The surface this binder covers on eukaryotic large ribosomal subunit protein uL11 runs from a set of strands, bearing a tyrosine and several positively charged side chains, across neighbouring helices to a loop that presents a methionine. The binder is a helical miniprotein of 63 residues that meets this surface with its first and third helices. All structures and binding changes here are computed predictions, with nothing measured at the bench.

Target sequence: MPPKFDPSQVVDVYVRVTGGEVGAASSLAPKIGPLGLSPKKIGEDIAKETANDWKGLRVTVKLTVQNRQAKVSVVPSAAALVIKALKEPERDRKKTKNIKHSGHISLDDVIEIAKIMKHRSMAKELAGTVKEILRTCVSVGCTVDGKDPKDLQQEIADGDVEIPLD

Starting binder: SERERRVWEILDEMKELAQNGDEKLFWEKYEELKRVAGQNEFYIDYALSLYDVYMEEWKRRHQ

Modelled complex:
């Protein structure tokens, strides 16, 4: 039995985008062209949906595809929440290109992000979700309480840092 | 849980694949992640961010 796309079926497609940016059609076309969607139209819809709250941030967008139409929704992103929580000095972005994240975030901020994301986490306890957010901090490249997140993960594992139960 | 443990094993494998530039295997593993995680958007977002951070870095170094 050959695989066949049924247009009446609901299909969720996840794409990674820069918020507010009309993305390159070449990155969208392989994922959505076979579903009968216009990469240009969908790219414009994504830019519109991500412009207000996510401008300039790398975020994941869900395309809910049915009957050759797509509904665009933004997936709440642990990485984007970490970047928003960074206490970076205000910068004139016109003068500074390729800014690396030089800000830092507190463990308390990490715990608050973990509380926000807890219902989406498979972890049973808040400490498990905190560990997941610290993995995100490693990927983002920021420090937590002035420490490398890997060191903080080890301190939590060793019992040197205690995480609230709730 | 067993499912949670498997999800993080898959994500760790995806990180290594992205660090090594194994793009085809990365996307094959991503499909496995979606089956195990049940379309849980937290882990899907995490997986896609690995591509941004590590695979794009590999590509930049090997242009």
């Amino acid at each position: 039995m050959p695989p066949k796309f049924d247009p009446s079926q609901v299909v969720d497609v996840y794409v990674r985008v820069t918020g507010g940016e009309v993305g390159a059609a070449s990155s969208l076309a392989p994922k959505i062209g076979p579903l009968g969607l216009s990469p240009k139209k969908i790219g414009e819809d994504i830019a519109k949906e991500t412009a207000n709250d996510w401008k300039g941030l790398r975020v994941t967008v869900k395309l809910t595809v049915q009957n050759r139409q797509a509904k665009v929704s933004v997936v709440p992103s642990a990485a984007a929440l970490v970047i928003k929580a960074l206490k970076e000095p205000e910068r004139d972005r016109k003068k500074t290109k390729n800014i690396k994240h030089s800000g830092h975030i507190s463990l308390d901020d990490v715990i608050e992000i973990a509380k926000i994301m807890k219902h989406r986490s498979m972890a049973k306890e808040l400490a498990g979700t905190v560990k997941e957010i610290l993995r995100t901090c490693v990927s983002v490249g920021c420090t937590v309480d002035g420490k490398d997140p890997k060191d903080l993960q080890q301190e939590i594992a060793d019992g040197d840092v205690e995480i609230p139960l709730d | 849980s067993e499912r949670e443990r498997r999800v993080w094993e898959i994500l760790d494998e995806m990180k290594e694949l992205a660090q090594n530039g194994d793009e085809k295997l990365f996307w094959e593993k991503y499909e496995e992640l979606k089956r195990v995680a049940g379309q849980n958007e937290f882990y899907i977002d995490y997986a896609l961010s690995l591509y941004d951070v590590y695979m794009e870095e590999w590509k930049r170094r090997h242009q």

At the start, binder helix 1 lies against target Met122, Glu132 and Arg135, while helix 3 stretches from that patch to target Tyr14, Arg16 and Arg58 on the strands. Every replacement is in the binder, and each mutant is built on and compared with the reference, the best design so far.

Q: What do p.Leu48Phe and p.Asp52Glu do together in helix 3?

A: Predicted binding is much stronger, and this mutant becomes the reference. Phe48 keeps leucine's contacts with target Tyr14 and Arg16 and also reaches Thr60. Glu52 retains the salt bridges to target Arg16 and Arg58 and now rests against Arg58 too. The broad ring plausibly covers the strands better, though this comparison cannot divide the credit.

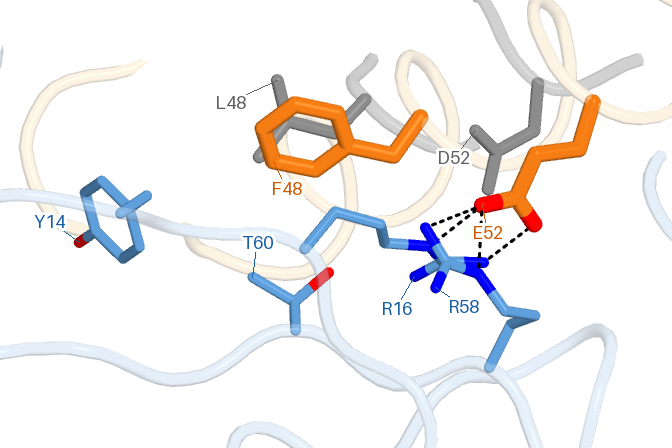
Binder p.Leu48Phe and p.Asp52Glu, with old side chains in gray, new ones in orange, and target Tyr14, Arg16, Arg58 and Thr60 in blue. Here and below, any dashes link polar atoms that lie close in one sampled model; only those that persist from model to model count as bonds in the text.

Q: How does p.Ser49Trp, in the same helix, fare?

A: It is expected to hurt. Tryptophan reaches target Ala79, Ser139 and Val140 but gives up serine's hydrogen bond to Arg16, and binder Asp45 loses its bond to the backbone of target Ala78. The added bulk apparently does not repay those polar contacts.

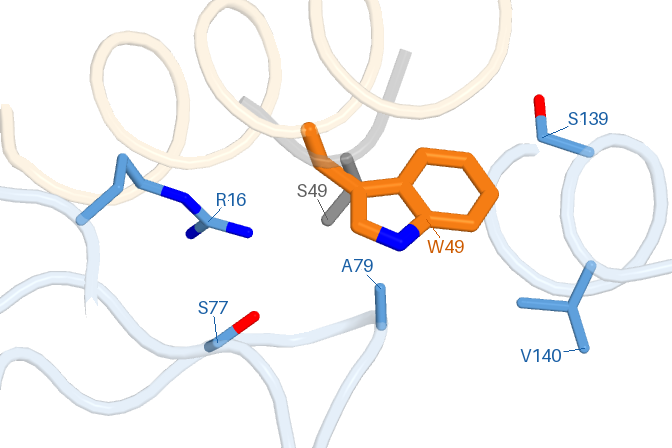
Binder p.Ser49Trp with target Arg16, Ala79, Ser139 and Val140.

Q: What happens when p.Tyr43Phe removes a hydroxyl early in helix 3?

A: Predicted binding is far weaker. Tyr43 hydrogen-bonds to target Ser121, Glu132 and the backbone of Met122. Phenylalanine keeps the ring but cannot make such side-chain bonds, and the mutant has no reliable placement on the target. The hydroxyl probably helps anchor the binder.

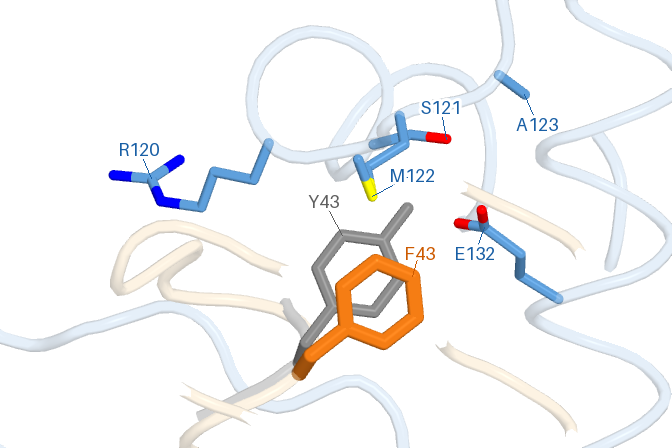
Binder p.Tyr43Phe with target Ser121, Met122 and Glu132.

Q: What about a pair of alanines, p.Ser49Ala and p.Val53Ala?

A: The pair underperforms badly in silico. Ala49 cannot hydrogen-bond to target Arg16, while position 53 only grazes target Ser139 before and after. Binder Glu41 and Phe42 also lose backbone bonds to target Arg120. The missing hydroxyl is the likelier cause, but it is not isolated.

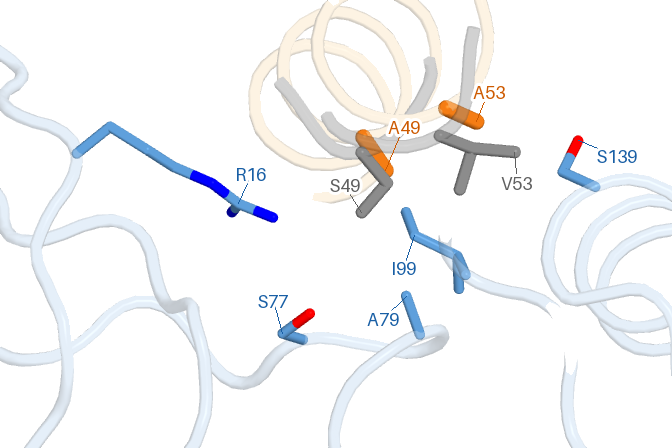
Binder p.Ser49Ala and p.Val53Ala with target Arg16, Ala79 and Ser139.

Q: How do the aromatic swaps p.Phe48Tyr and p.Trp58Tyr compare with the reference?

A: They are predicted to weaken binding. Tyr48 stays against target Arg16 and Thr60 but loses Tyr14, perhaps because the hydroxyl shifts the ring. Binder position 58 has no lasting contact with the target in either form, although an effect within the binder remains possible.

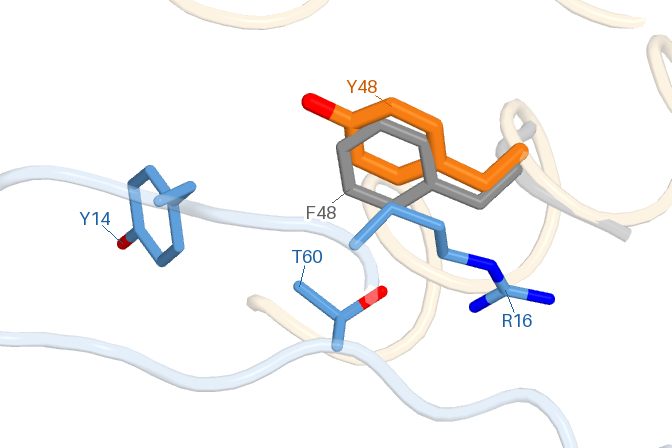
Binder p.Phe48Tyr with target Tyr14, Arg16 and Thr60.

Q: Over in helix 1, what does p.Trp8Gln do?

A: It is expected to hurt a great deal. Trp8 lies against target Glu132 and Arg135 and donates a hydrogen bond to Glu132. Glutamine holds no consistent contact, and binder Val7 parts from target Met122. The indole seems to suit this site by combining a broad face with a polar edge.

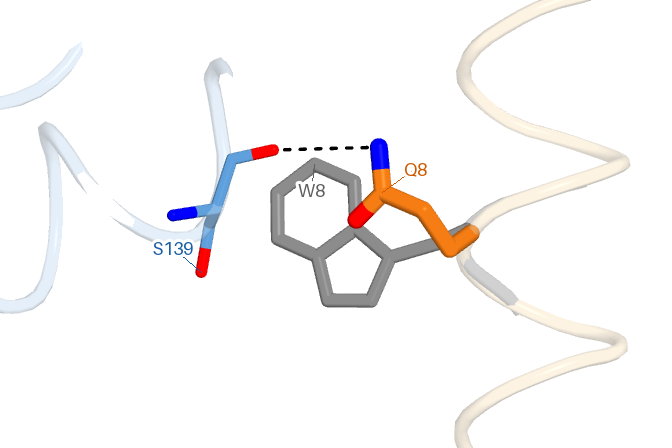
Binder p.Trp8Gln with target Ser139, the old binder laid onto the new pose.

Q: What comes of p.Val7Tyr with p.Val53Gln?

A: Predicted binding is much weaker. Gln53 gains a hydrogen bond to target Ser139, and Tyr7 still touches target Met122. However, binder Glu4 loses that methionine, and binder Trp8 loses its bond to target Glu132. The larger residue at 7 may displace its neighbours, though either replacement could be responsible.

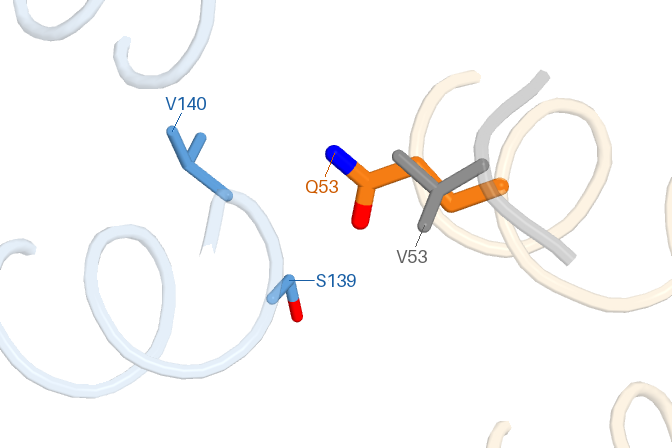
Binder p.Val53Gln with target Ser139 and Val140.

Q: And p.Glu41Gly with p.Tyr43Lys, at the start of helix 3?

A: This mutant falls far below the reference in silico, with no dependable bound arrangement. Glycine removes Glu41's salt bridges to target Lys62 and Arg120 and its hydrogen bond to Tyr14. Lysine could in principle pair with target Glu132, but it lacks the ring that Tyr43 sets against target Met122.

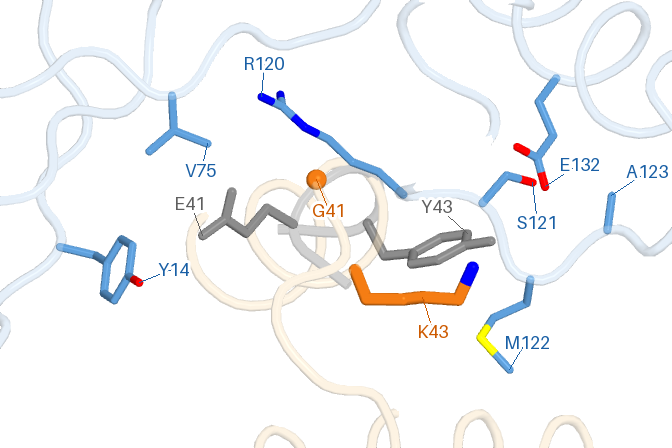
Binder p.Glu41Gly and p.Tyr43Lys with target Tyr14, Arg120, Met122 and Glu132.

Q: What is the effect of p.Asp45Gln plus p.Tyr54Lys?

A: They are predicted to weaken binding sharply, leaving the binder's position uncertain. Asp45 forms a salt bridge with target Arg16 and hydrogen-bonds to Thr60, Ser77 and the Ala78 backbone, whereas binder Tyr54 merely brushes target Ser139. A longer, neutral glutamine probably fits that polar network poorly.

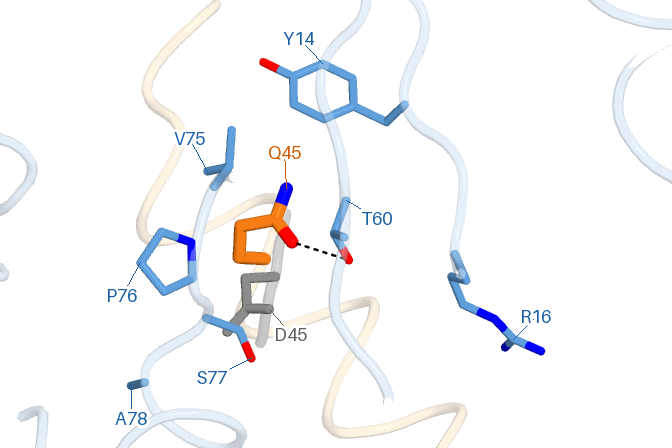
Binder p.Asp45Gln with target Arg16, Thr60, Ser77 and Ala78.

Q: How do p.Tyr46Trp and p.Ser49Glu perform?

A: They underperform by a wide margin in silico. Trp46 meets target Arg135 and Thr136 just as tyrosine does. Glu49 touches target Ala79 but, despite its charge, does not pair with Arg16, and binder Asp45 loses its bond to target Ala78. The contacts point toward position 49 without clearing 46.

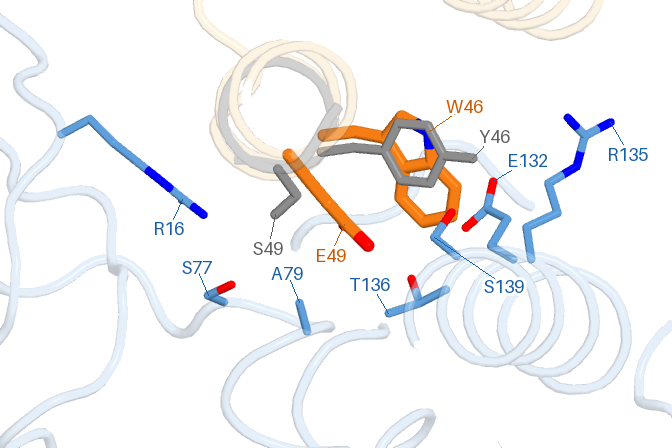
Binder p.Tyr46Trp and p.Ser49Glu with target Arg16, Ala79, Arg135 and Thr136.

Q: What if p.Asp45Gln comes with p.Glu52Asp?

A: Predicted binding is far weaker, and the model cannot settle on a complex. Aspartate at 52 bridges to target Arg16 and Arg58 in the starting design, so suspicion falls mainly on the loss of Asp45.

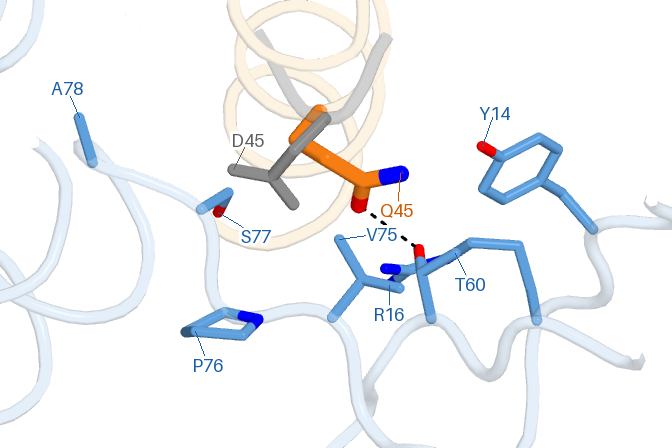
Binder p.Asp45Gln with target Tyr14, Arg16, Thr60 and Ser77.

Q: What do p.Asp45Glu and p.Glu52Asp, which both conserve charge, do?

A: They are expected to hurt severely, and no trustworthy pose emerges. Charge alone therefore seems insufficient. Glutamate's extra methylene may carry its carboxylate past the spot where target Arg16, Thr60 and Ser77 can all reach it.

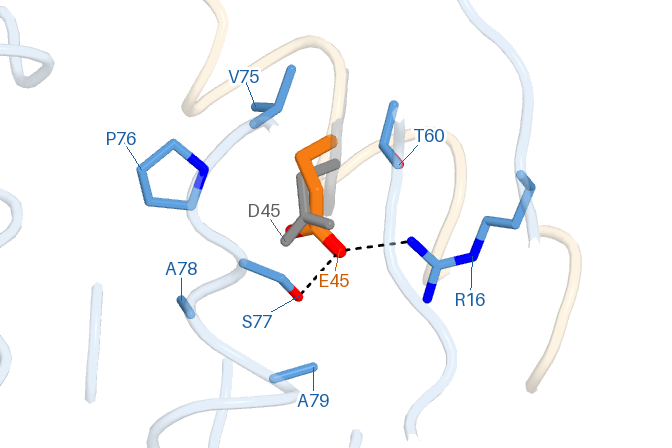
Binder p.Asp45Glu with target Arg16, Thr60 and Ser77.

Q: How does p.Glu4Tyr in helix 1 fare alongside p.Glu52Asp?

A: This mutant outperforms the reference in silico and takes its place, carrying both replacements forward. Glu4 sits near the like charge of target Glu132, whereas Tyr4 hydrogen-bonds to that residue and lies against target Met122 and Ala123. Asp52 keeps the bridges to target Arg16 and Arg58. Trading repulsion for a hydrogen bond is the likely benefit.

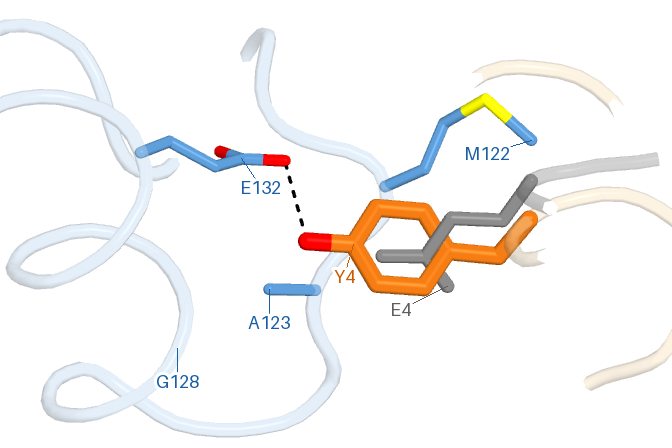
Binder p.Glu4Tyr with target Met122, Ala123, Gly128 and Glu132.

Q: What follows from p.Tyr43Arg and p.Ile44Lys?

A: Predicted binding is much weaker, with no clear docking position. The mutant gives up Tyr43's fit against target Met122 and Glu132, and Ile44's nonpolar contact with target Tyr14. The new positive charges may also be unwelcome near target Lys62 and Arg120.

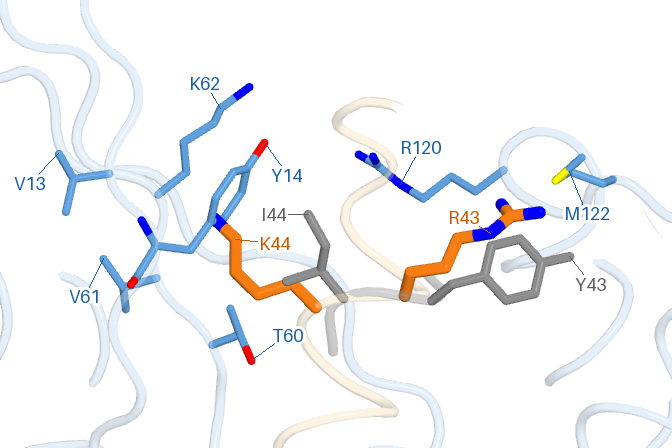
Binder p.Tyr43Arg and p.Ile44Lys, laid onto the earlier design's pose, with target Tyr14, Lys62, Arg120 and Met122.

Q: Where does p.Asp45Glu with p.Tyr46Leu land?

A: It underperforms heavily in silico and cannot be placed reliably. Leucine removes the ring that rests on target Arg135, and glutamate lengthens the acid facing target Arg16. Both could matter, though the result resembles the earlier Glu45 mutant.

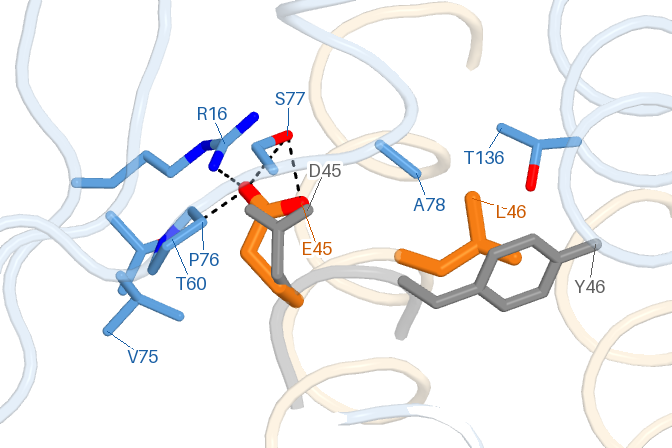
Binder p.Asp45Glu and p.Tyr46Leu with target Arg16, Thr60, Ser77 and Thr136.

Q: What about the hydrophobic replacements p.Glu41Trp and p.Asp52Ile?

A: They are predicted to weaken binding greatly, and the bound pose is unresolved. In the reference, Glu41 pairs with target Lys62 and Arg120, and Asp52 with target Arg16 and Arg58. Neither new side chain can complement those charges, which plausibly explains the drop.

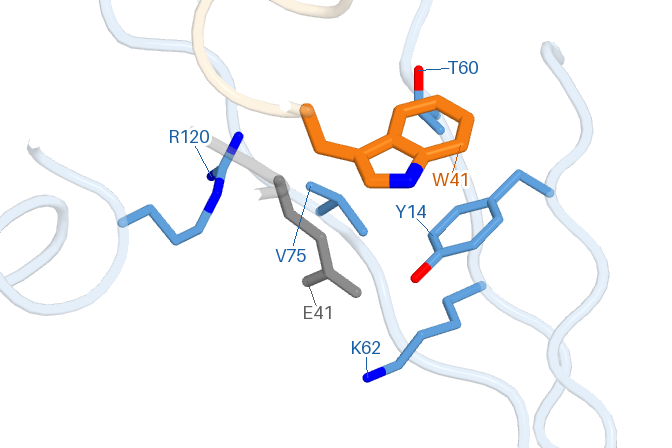
Binder p.Glu41Trp with target Tyr14, Lys62, Val75 and Arg120.

Q: How does the design respond to p.Ile44Met and p.Asp45Asn?

A: Its predicted binding is far weaker. Asn45 still touches target Thr60 and Ser77 but loses the Arg16 salt bridge and the Ser77 hydrogen bond. Met44 fails to hold target Tyr14. Aspartate's shape without its charge appears inadequate, although methionine may share the blame.

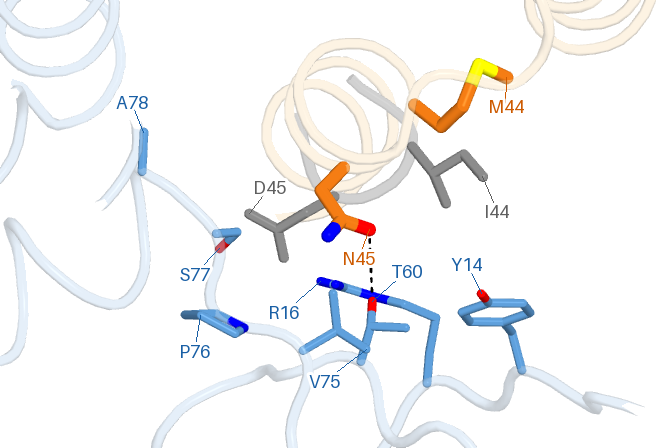
Binder p.Ile44Met and p.Asp45Asn with target Tyr14, Arg16, Thr60 and Ser77.

Q: What does the extra methyl group of p.Ser49Thr do?

A: It is expected to help, and the mutant becomes the reference. In the preceding reference, Ser49 only skims target Arg16 and Ala79. Thr49 hydrogen-bonds to the arginine and nestles against the alanine, while binder Phe48 gains contact with target Val15. Threonine seems to add a little packing while keeping a useful hydroxyl.

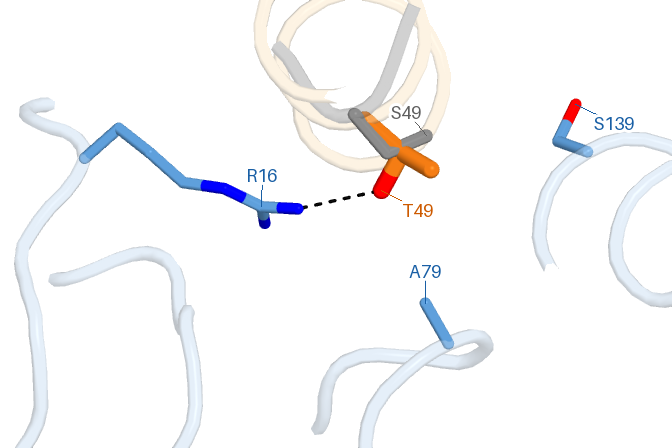
Binder p.Ser49Thr with target Arg16, Ala79 and Ser139.

Q: What happens with p.Phe42Tyr and p.Asp45Trp?

A: Predicted binding is much weaker, and no convincing complex forms. Phe42 sits among target Met117, Arg120, Glu132 and Ile133, where a hydroxyl may be hard to accommodate. Trp45 puts a bulky, uncharged ring in place of the acid that bonds to target Arg16, Thr60 and Ser77. Their separate effects are unknown.

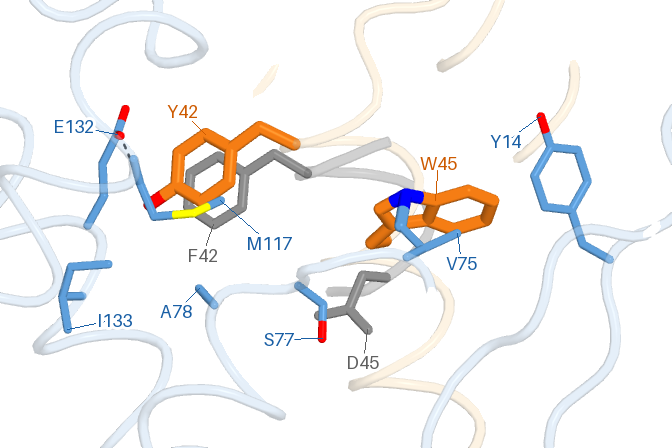
Binder p.Phe42Tyr and p.Asp45Trp with target Ser77, Ala78, Met117 and Ile133.

The best design overall carries p.Glu4Tyr, p.Leu48Phe and p.Ser49Thr, with position 52 back at its original aspartate. Its predicted binding is far stronger than the starting design's, and its interface is modelled with confidence.

Final binder: SERYRRVWEILDEMKELAQNGDEKLFWEKYEELKRVAGQNEFYIDYAFTLYDVYMEEWKRRHQ

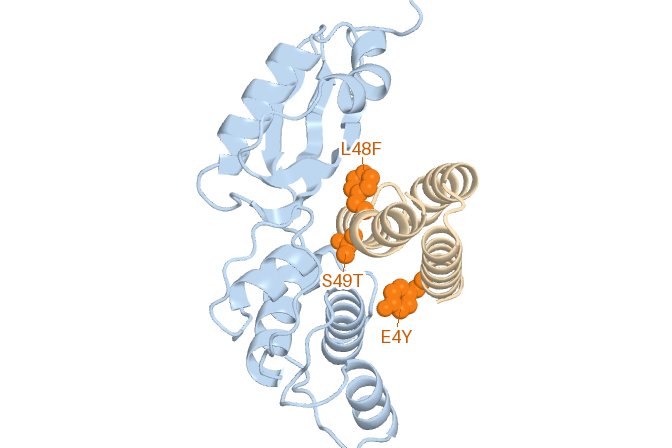
The whole final complex, with the target pale blue, the binder pale orange, and side chains that differ from the start as orange spheres.

Against the target's strands and their basic side chains, the predictions favor well-placed acids. Binder position 45 appears to need aspartate's charge and short reach, since every mutant altering it fares far worse, although each carries another replacement too. Glu41 and either acid at 52 supply the flanking salt bridges. Between them, the favored designs cover target Tyr14 with nonpolar Ile44 and Phe48, and offer target Arg16 a small hydroxyl-bearing residue at 49, preferably threonine.

Around target Met122 and Glu132, the predictions favor aromatic residues that also donate hydrogen bonds. Single replacements support binder Tyr43 and Trp8, and a paired one supports Tyr4, while binder Phe42 and Tyr46 provide nearby packing. The changes to avoid are stripping those rings of their donors, placing an acid beside target Glu132, putting positive charges at 43 and 44, and trading the polar contacts of helix 3 for bulk.